Engineer: What surface does the binder cover on this tail assembly chaperone from Janthinobacterium?

Analyst: Mostly a short stretch of strand and the loops beside it, along with the edge of a helix. Aromatic side chains and prolines sit there among polar groups and exposed backbone.

Engineer: The target sequence is MMHTRYSPTTGNFYPFDLAYPNGLPADVIEVSQEDFAAVLQRPPGHSFAFLDGELAISAPEPEPYAQVAQAYLDSVRTKRDQILNRLSGIGFAAVEEADQRTVQAVLVTRQALLDITEVPAVLAATHADALKQAVNAAYQHIVAQAPAALLGVFPPGEL

The starting design, a 64-residue minibinder, is RRTLEDLFENLKDQFDDAEQLFRALIINLKANGISDYEFYDDFPPNEFTIEDLKDFIEYYEEYR

This is the structural model for those sequences.
């Protein structure tokens, strides 16, 4: 059964079936076949370490909330801007036809969409689930308040 | 996250033979969870030097 060596300093494994004419790191430890297999078979994103010769497998550290929130809100802004583009087309047609009721609905809906990332529940969120729930609630409220003439600009479901 | 180049630089001084270095590199790519399926399919050619391996690693990292 094959086992190997590991150097905590270099972070590398040094198998026994290879020749090392220039030597090995001074801190190599022997690693059993079972431990080496556990390293190779660990779930994606998991790290490994040897502490006092003992293997430890660790889940990845969670991303900081600020970074997760920024990425999510950027995706929301992209989708929002697609909706705003469709909404602008309806607005221009309504101006040309002197349809003031639709013009006012477009202006109200546009402002609500622009503000979606600044609503109080979004600003108050402290973790990803709360953030997504706040955005979705704001979006569903915007859709619910929009008159029938505007409903075609909204993709179904959540943002 | 460890790169392929970082693994190569940490391993190269232990070997005189390019094939032995390549075998050690593959084992350590797998141990570090680095995607290597394109690397395996395209390299090595028949015979290669440590410098050939270094050049391929630089190519792989640049166009990955």
């Amino acid at each position: 059964m094959m086992h190997t060596r590991y150097s905590p300093t270099t972070g590398n494994f040094y198998p026994f079936d290879l020749a090392y004419p220039n030597g090995l790191p001074a801190d190599v430890i022997e690693v059993s076949q079972e431990d080496f297999a556990a390293v190779l078979q660990r779930p994606p994103g998991h790290s490994f370490a040897f502490l006092d010769g003992e293997l430890a497998i660790s889940a990845p550290e969670p991303e900081p909330y600020a970074q997760v929130a920024q990425a999510y809100l950027d995706s929301v802004r992209t989708k929002r801007d697609q909706i705003l583009n469709r909404l602008s087309g309806i607005g221009f047609a309504a101006v040309e036809e002197a349809d003031q009721r639709t013009v006012q609905a477009v202006l109200v809906t546009r402002q609500a969409l622009l503000d979606i990332t600044e609503v109080p529940a979004v600003l108050a969120a402290t973790h990803a689930d709360a953030l997504k729930q706040a955005v979705n609630a704001a979006y569903q409220h915007i859709v619910a308040q929009a008159p029938a003439a505007l409903l075609g600009v909204f993709p179904p479901g959540e943002l | 996250r460890r790169t392929l180049e970082d693994l190569f630089e940490n391993l190269k001084d232990q070997f005189d033979d390019a094939e032995q270095l390549f075998r050690a590199l593959i084992i350590n790519l797998k141990a570090n969870g680095i995607s290597d399926y394109e690397f395996y399919d395209d390299f090595p050619p028949n015979e290669f030097t440590i410098e050939d391996l270094k050049d391929f690693i630089e190519y792989y990292e640049e166009y990955r």

Analyst: Every structure and binding change here is a computational prediction, not an observation. Each mutant is compared with the parent sequence, meaning the best design so far.

Engineer: Binder N28, in helix 2, lies against target N12 and F13 and hydrogen-bonds to the F13 backbone. Before I order N28->W, does it hurt binding?

Analyst: Yes, predicted binding suffers badly. The mutant has no reliable placement on the target. Tryptophan probably cannot reproduce the small amide's backbone bond in the space available.

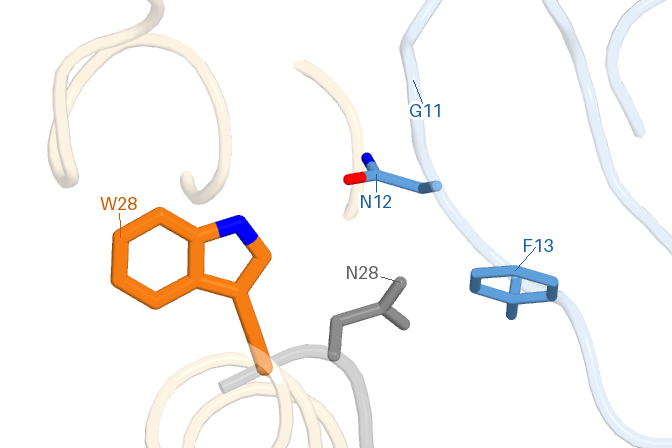
N28->W laid onto the parent's pose near target G11, N12 and F13, with the old side chain gray, the new one orange and target residues blue. Throughout, dashed lines are the polar contacts of just the one model drawn; the description keeps to bonds found in a majority of the models.

Engineer: Binder Q14, in helix 1, only grazes the target's Y14 and its loop from A19 to P25. Could Q14->Y cost some grip?

Analyst: No, the predicted grip tightens. The new tyrosine rests against target Y14, L24 and P25, and its broad ring likely covers nonpolar surface that glutamine left underused. This becomes the parent sequence.

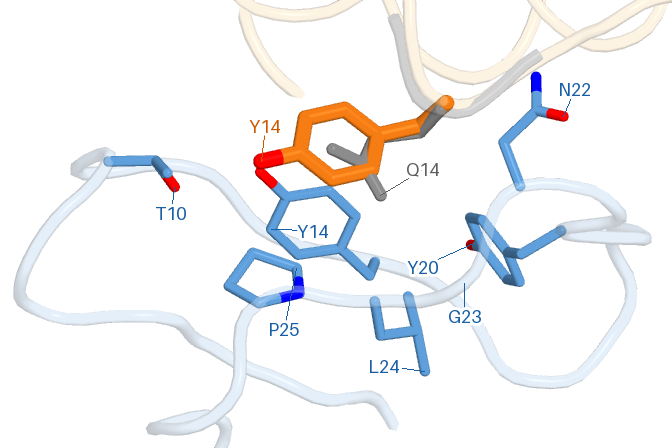
Q14->Y with target Y14, Y20, L24 and P25.

Engineer: In helix 2, binder K30 brushes target L40, while A31 touches target F13 and bonds to R42 through its backbone. If the mutant with K30->M and A31->D were made, would it lose grip?

Analyst: Yes, its predicted grip would loosen sharply, leaving no dependable pose. A carboxylate pressed against F13 could be costly, but the two substitutions cannot be judged separately.

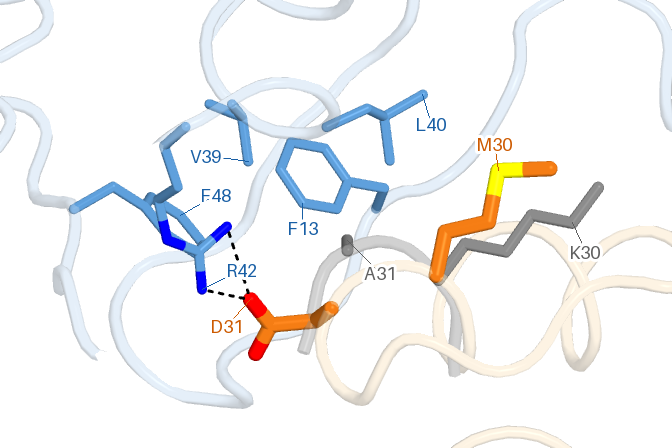
K30->M and A31->D with target F13, L40 and R42.

Engineer: Binder I27, also in helix 2, contacts target P15 and F36. Before I27->L goes on the order sheet, does it hurt binding?

Analyst: No, it is predicted to help. Leucine keeps those partners and also reaches target F13. It branches farther from the backbone than isoleucine, which may suit both this hydrophobic patch and the helix. L27 joins the parent sequence.

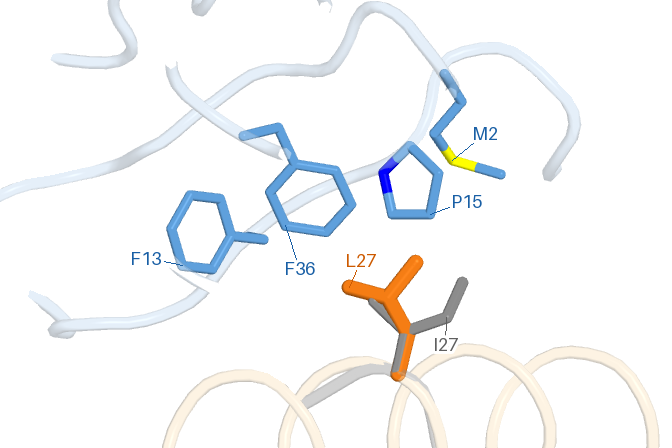
I27->L with target F13, P15 and F36.

Engineer: Binder L27 now meets target F13, P15 and F36, and A31 sits by F13 and R42. Could L27->P with A31->F weaken the hold?

Analyst: Yes, the computed hold is far weaker, and the binder's position becomes uncertain. Proline tends to break helices, and phenylalanine may overcrowd the alanine's site. Either could be responsible.

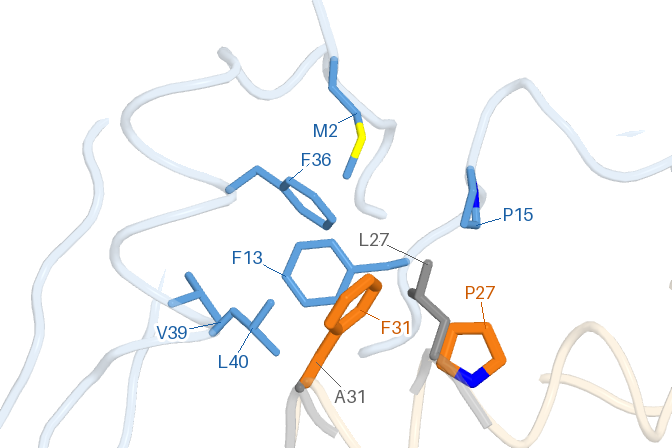
L27->P and A31->F with target F13, P15 and F36.

Engineer: Binder D16, in the loop after helix 1, touches target P21 and hydrogen-bonds to N22. Would a D16->T mutant lose grip?

Analyst: Yes, its modelled grip would loosen. Threonine keeps the P21 contact but drops the bond to N22, perhaps because its hydroxyl reaches less far than the carboxylate.

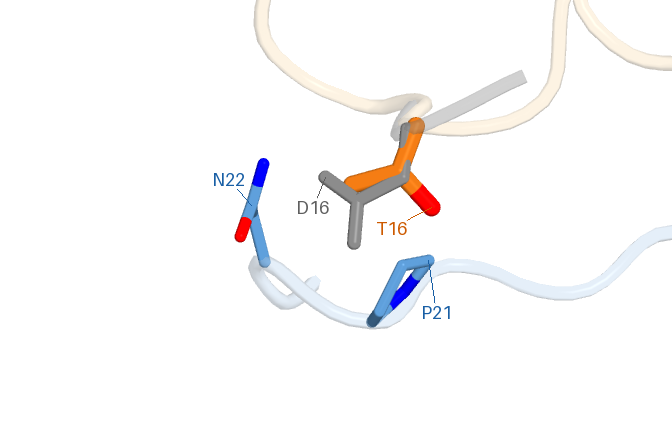
D16->T with target P21 and N22.

Engineer: Binder R23, in helix 2, forms a salt bridge with target D17 and leans on L18. Before I order R23->Y, does binding suffer?

Analyst: Yes, it is predicted to. Tyrosine makes no lasting contact with the target. Arginine seems to do two jobs, pairing its charged tip with D17 while its long stem covers L18.

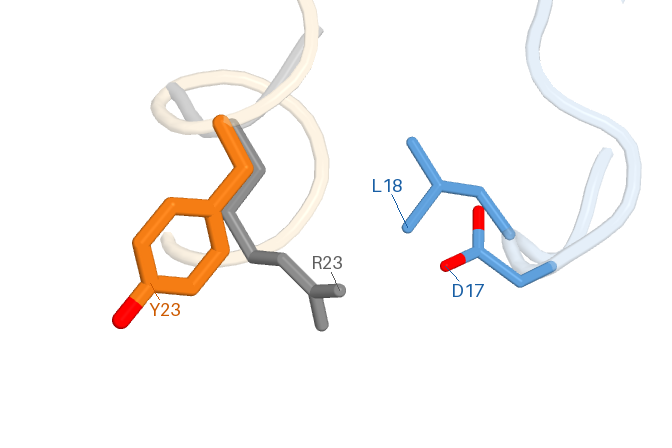
R23->Y with target D17 and L18.

Engineer: Back to binder N28, with its contacts to target N12 and F13 and its bond to the F13 backbone. Could N28->M cost some grip?

Analyst: Yes, the predicted grip loosens greatly, and no convincing pose emerges. Methionine is flexible and slimmer than tryptophan, so bulk alone seems an incomplete explanation. It also lacks the amide.

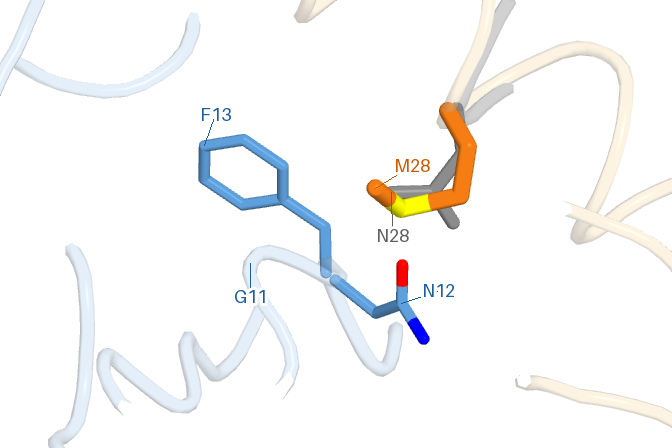
N28->M with target G11, N12 and F13.

Engineer: If that same asparagine, bonded to the target's F13 backbone, underwent N28->Y, would the mutant lose grip?

Analyst: Yes, a large loss is predicted, again without a trustworthy pose. Tyrosine can hydrogen-bond, but its hydroxyl sits at the far end of a rigid ring, probably well beyond where the amide works.

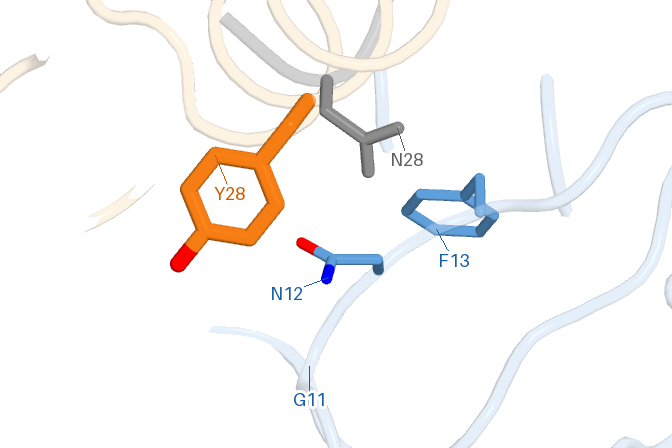
N28->Y with target G11, N12 and F13.

Engineer: Binder R2, in the N-terminal loop, hydrogen-bonds to target N12 and the G11 backbone. Before R2->N goes on order, does it hurt binding?

Analyst: Yes, computed binding suffers. The asparagine has no stable partner on the target. It is polar too, but likely too short to span the gap that arginine bridges.

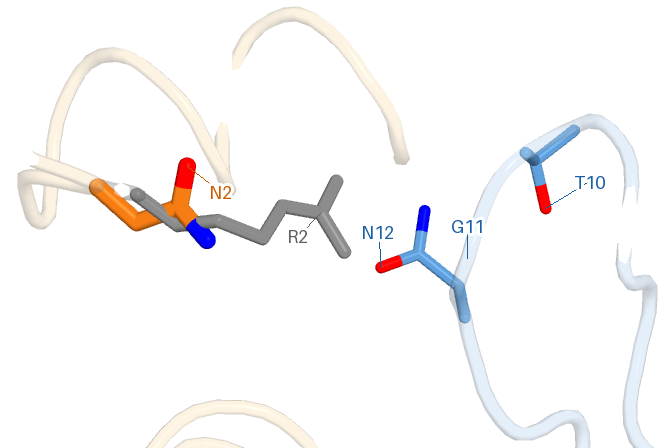
R2->N with target T10, G11 and N12.

Engineer: Binder L7, in helix 1, just skims target N12. Could L7->A loosen the grip?

Analyst: Yes, and the predicted loss is large. Alanine skims N12 as well, so the contacts don't explain it. Leucine may support the binder's own fold, though that is a guess.

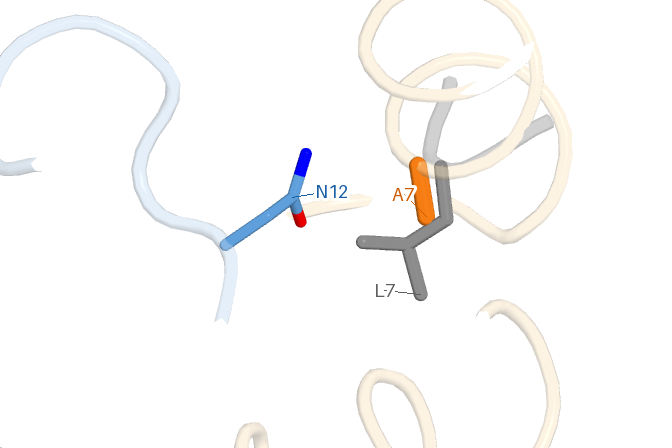
L7->A with target N12.

Engineer: Binder Y14 rests on target Y14, L24 and P25, while binder A24, in helix 2, hardly reaches target L18. Would a mutant with Y14->Q and A24->Y lose grip?

Analyst: Yes, its expected grip would fall steeply, with no clear docking position. Reverting to glutamine gives up an earlier gain, yet the starting design docks with glutamine there. That casts suspicion on crowding at position 24, although A24->Y is never tested alone.

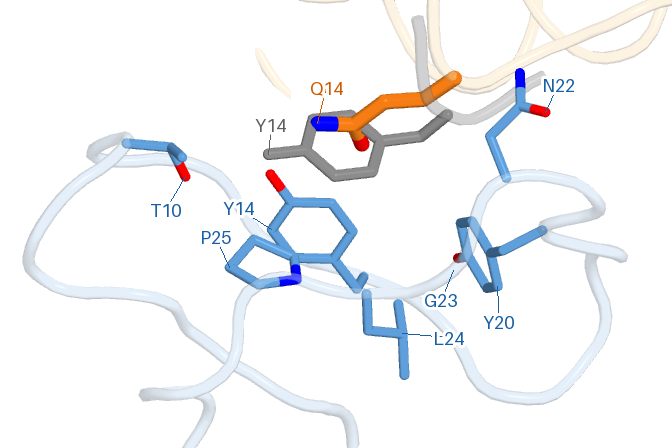
Y14->Q with target Y14, Y20, L24 and P25.

Engineer: In helix 2, binder Q20 hydrogen-bonds to the backbone of target A19, as N28 does to that of F13. Before I order Q20->V with N28->M, does the pair hurt binding?

Analyst: Yes, predicted binding suffers severely, and the pose is unresolved. N28->M does that by itself, so this says little about valine at position 20.

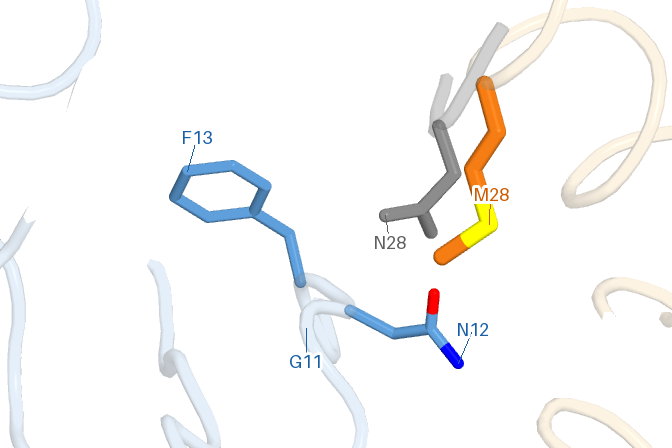
N28->M laid onto the parent's pose near target G11, N12 and F13.

Engineer: Binder L27 nestles against target F13, P15 and F36. Could L27->W cost some of that hold?

Analyst: Yes, the modelled hold weakens greatly. Tryptophan keeps P15 and F36 and reaches target T4, but loses F13, while binder A31 picks up F36. The large ring may shift the helix into a poorer fit despite these new contacts.

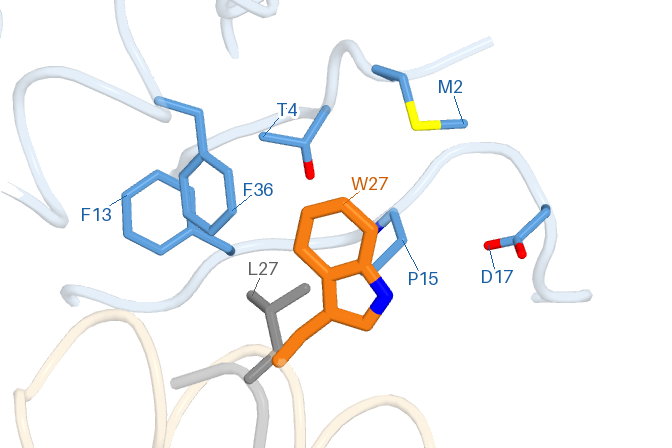
L27->W with target T4, F13, P15 and F36.

Engineer: Binder N28 still sits against target N12 and F13, bonded to the latter's backbone. Would an N28->I mutant lose grip?

Analyst: Yes, its predicted grip would loosen drastically, with no credible pose. Isoleucine is close to asparagine in size but has no side-chain hydrogen bonding. With tryptophan, methionine and tyrosine faring likewise, a precisely placed amide looks like the requirement.

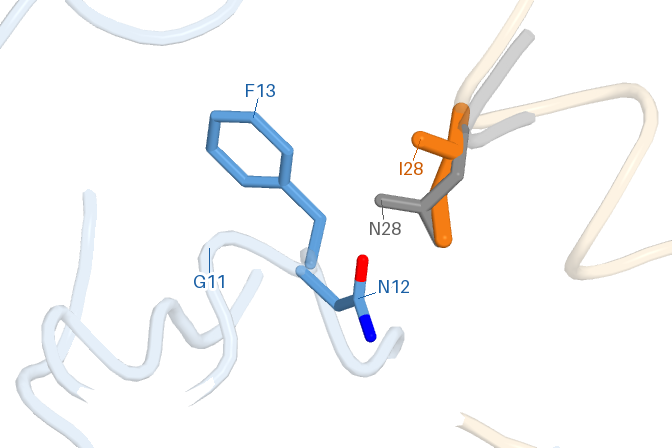
N28->I laid onto the parent's pose near target G11, N12 and F13.

Engineer: Binder L11, in helix 1, touches target N12 and Y14, and L27 touches target F13, P15 and F36. Before I order L11->I with L27->M, does binding suffer?

Analyst: Yes, heavily, according to the prediction. Both new residues keep the same partners, so the contacts offer no explanation. Finer differences in shape may matter, but neither substitution is isolated.

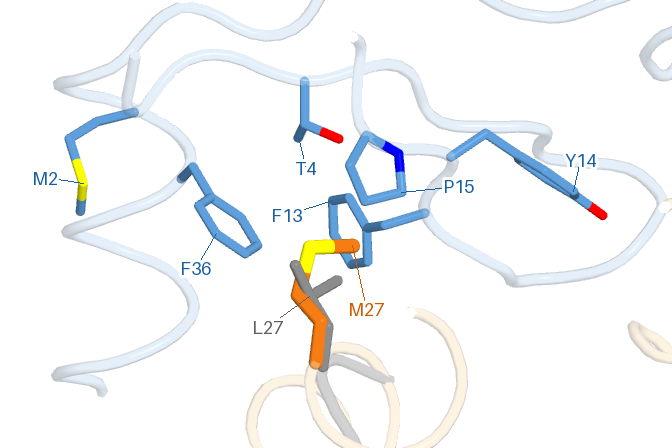
L27->M with target F13, P15 and F36.

Engineer: Binder N10, in helix 1, lightly brushes target N12 and Y14, and Q20 bonds to the target's A19 backbone. Could N10->S with Q20->H cost some grip?

Analyst: No, the predicted grip tightens. Serine hydrogen-bonds to target N12, while histidine keeps the A19 backbone bond and lays its ring against target L18 and A19. Either or both may contribute, and both enter the parent sequence.

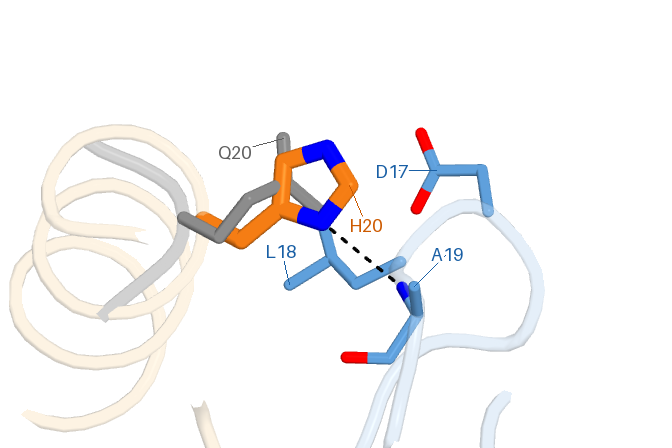
Q20->H with target D17, L18 and A19.

Engineer: Which design comes out best overall?

Analyst: The one carrying N10->S, Q14->Y, Q20->H and I27->L. Its interface is modelled with confidence, and it is predicted to bind far better than the starting design.

Its sequence is RRTLEDLFESLKDYFDDAEHLFRALILNLKANGISDYEFYDDFPPNEFTIEDLKDFIEYYEEYR

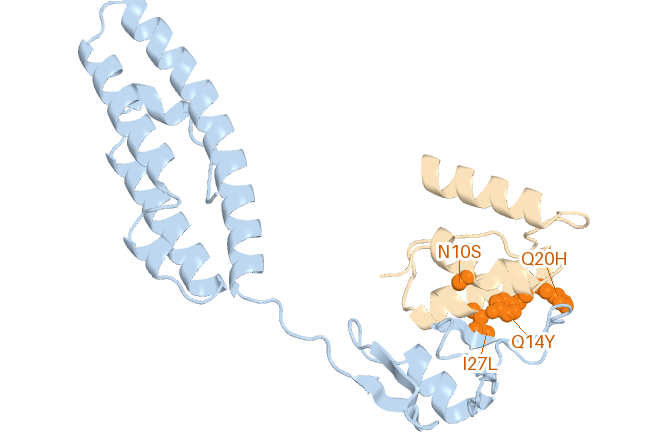
The whole final complex, with the target pale blue, the binder pale orange and the side chains that differ from the start as orange spheres.

Engineer: So what does this target want from a binder?

Analyst: The predictions favor polar groups of the right reach beside well-fitted hydrophobic ones. Binder N28 appears central, with its amide on the target's F13 backbone. Arginine suits position 2, by target G11 and N12, and position 23, opposite target D17. Aspartate is favored over threonine at 16, although its bond to target N22 is absent from the final model. S10 and H20 are favored as a pair, bonding to target N12 and A19.

For nonpolar contact, the predictions favor tyrosine at binder position 14, against target Y14, L24 and P25, and leucine at 27, against target M2, F13, P15 and F36. Binder F15 covers target L18 and Y20 but is never varied.

They argue against replacing binder N28 with a hydrophobic or aromatic residue, putting tryptophan at 27, or trimming L7 to alanine despite its faint contact. Binder L11, A24, K30 and A31 change only in pairs that fare much worse, so keeping them is the cautious choice.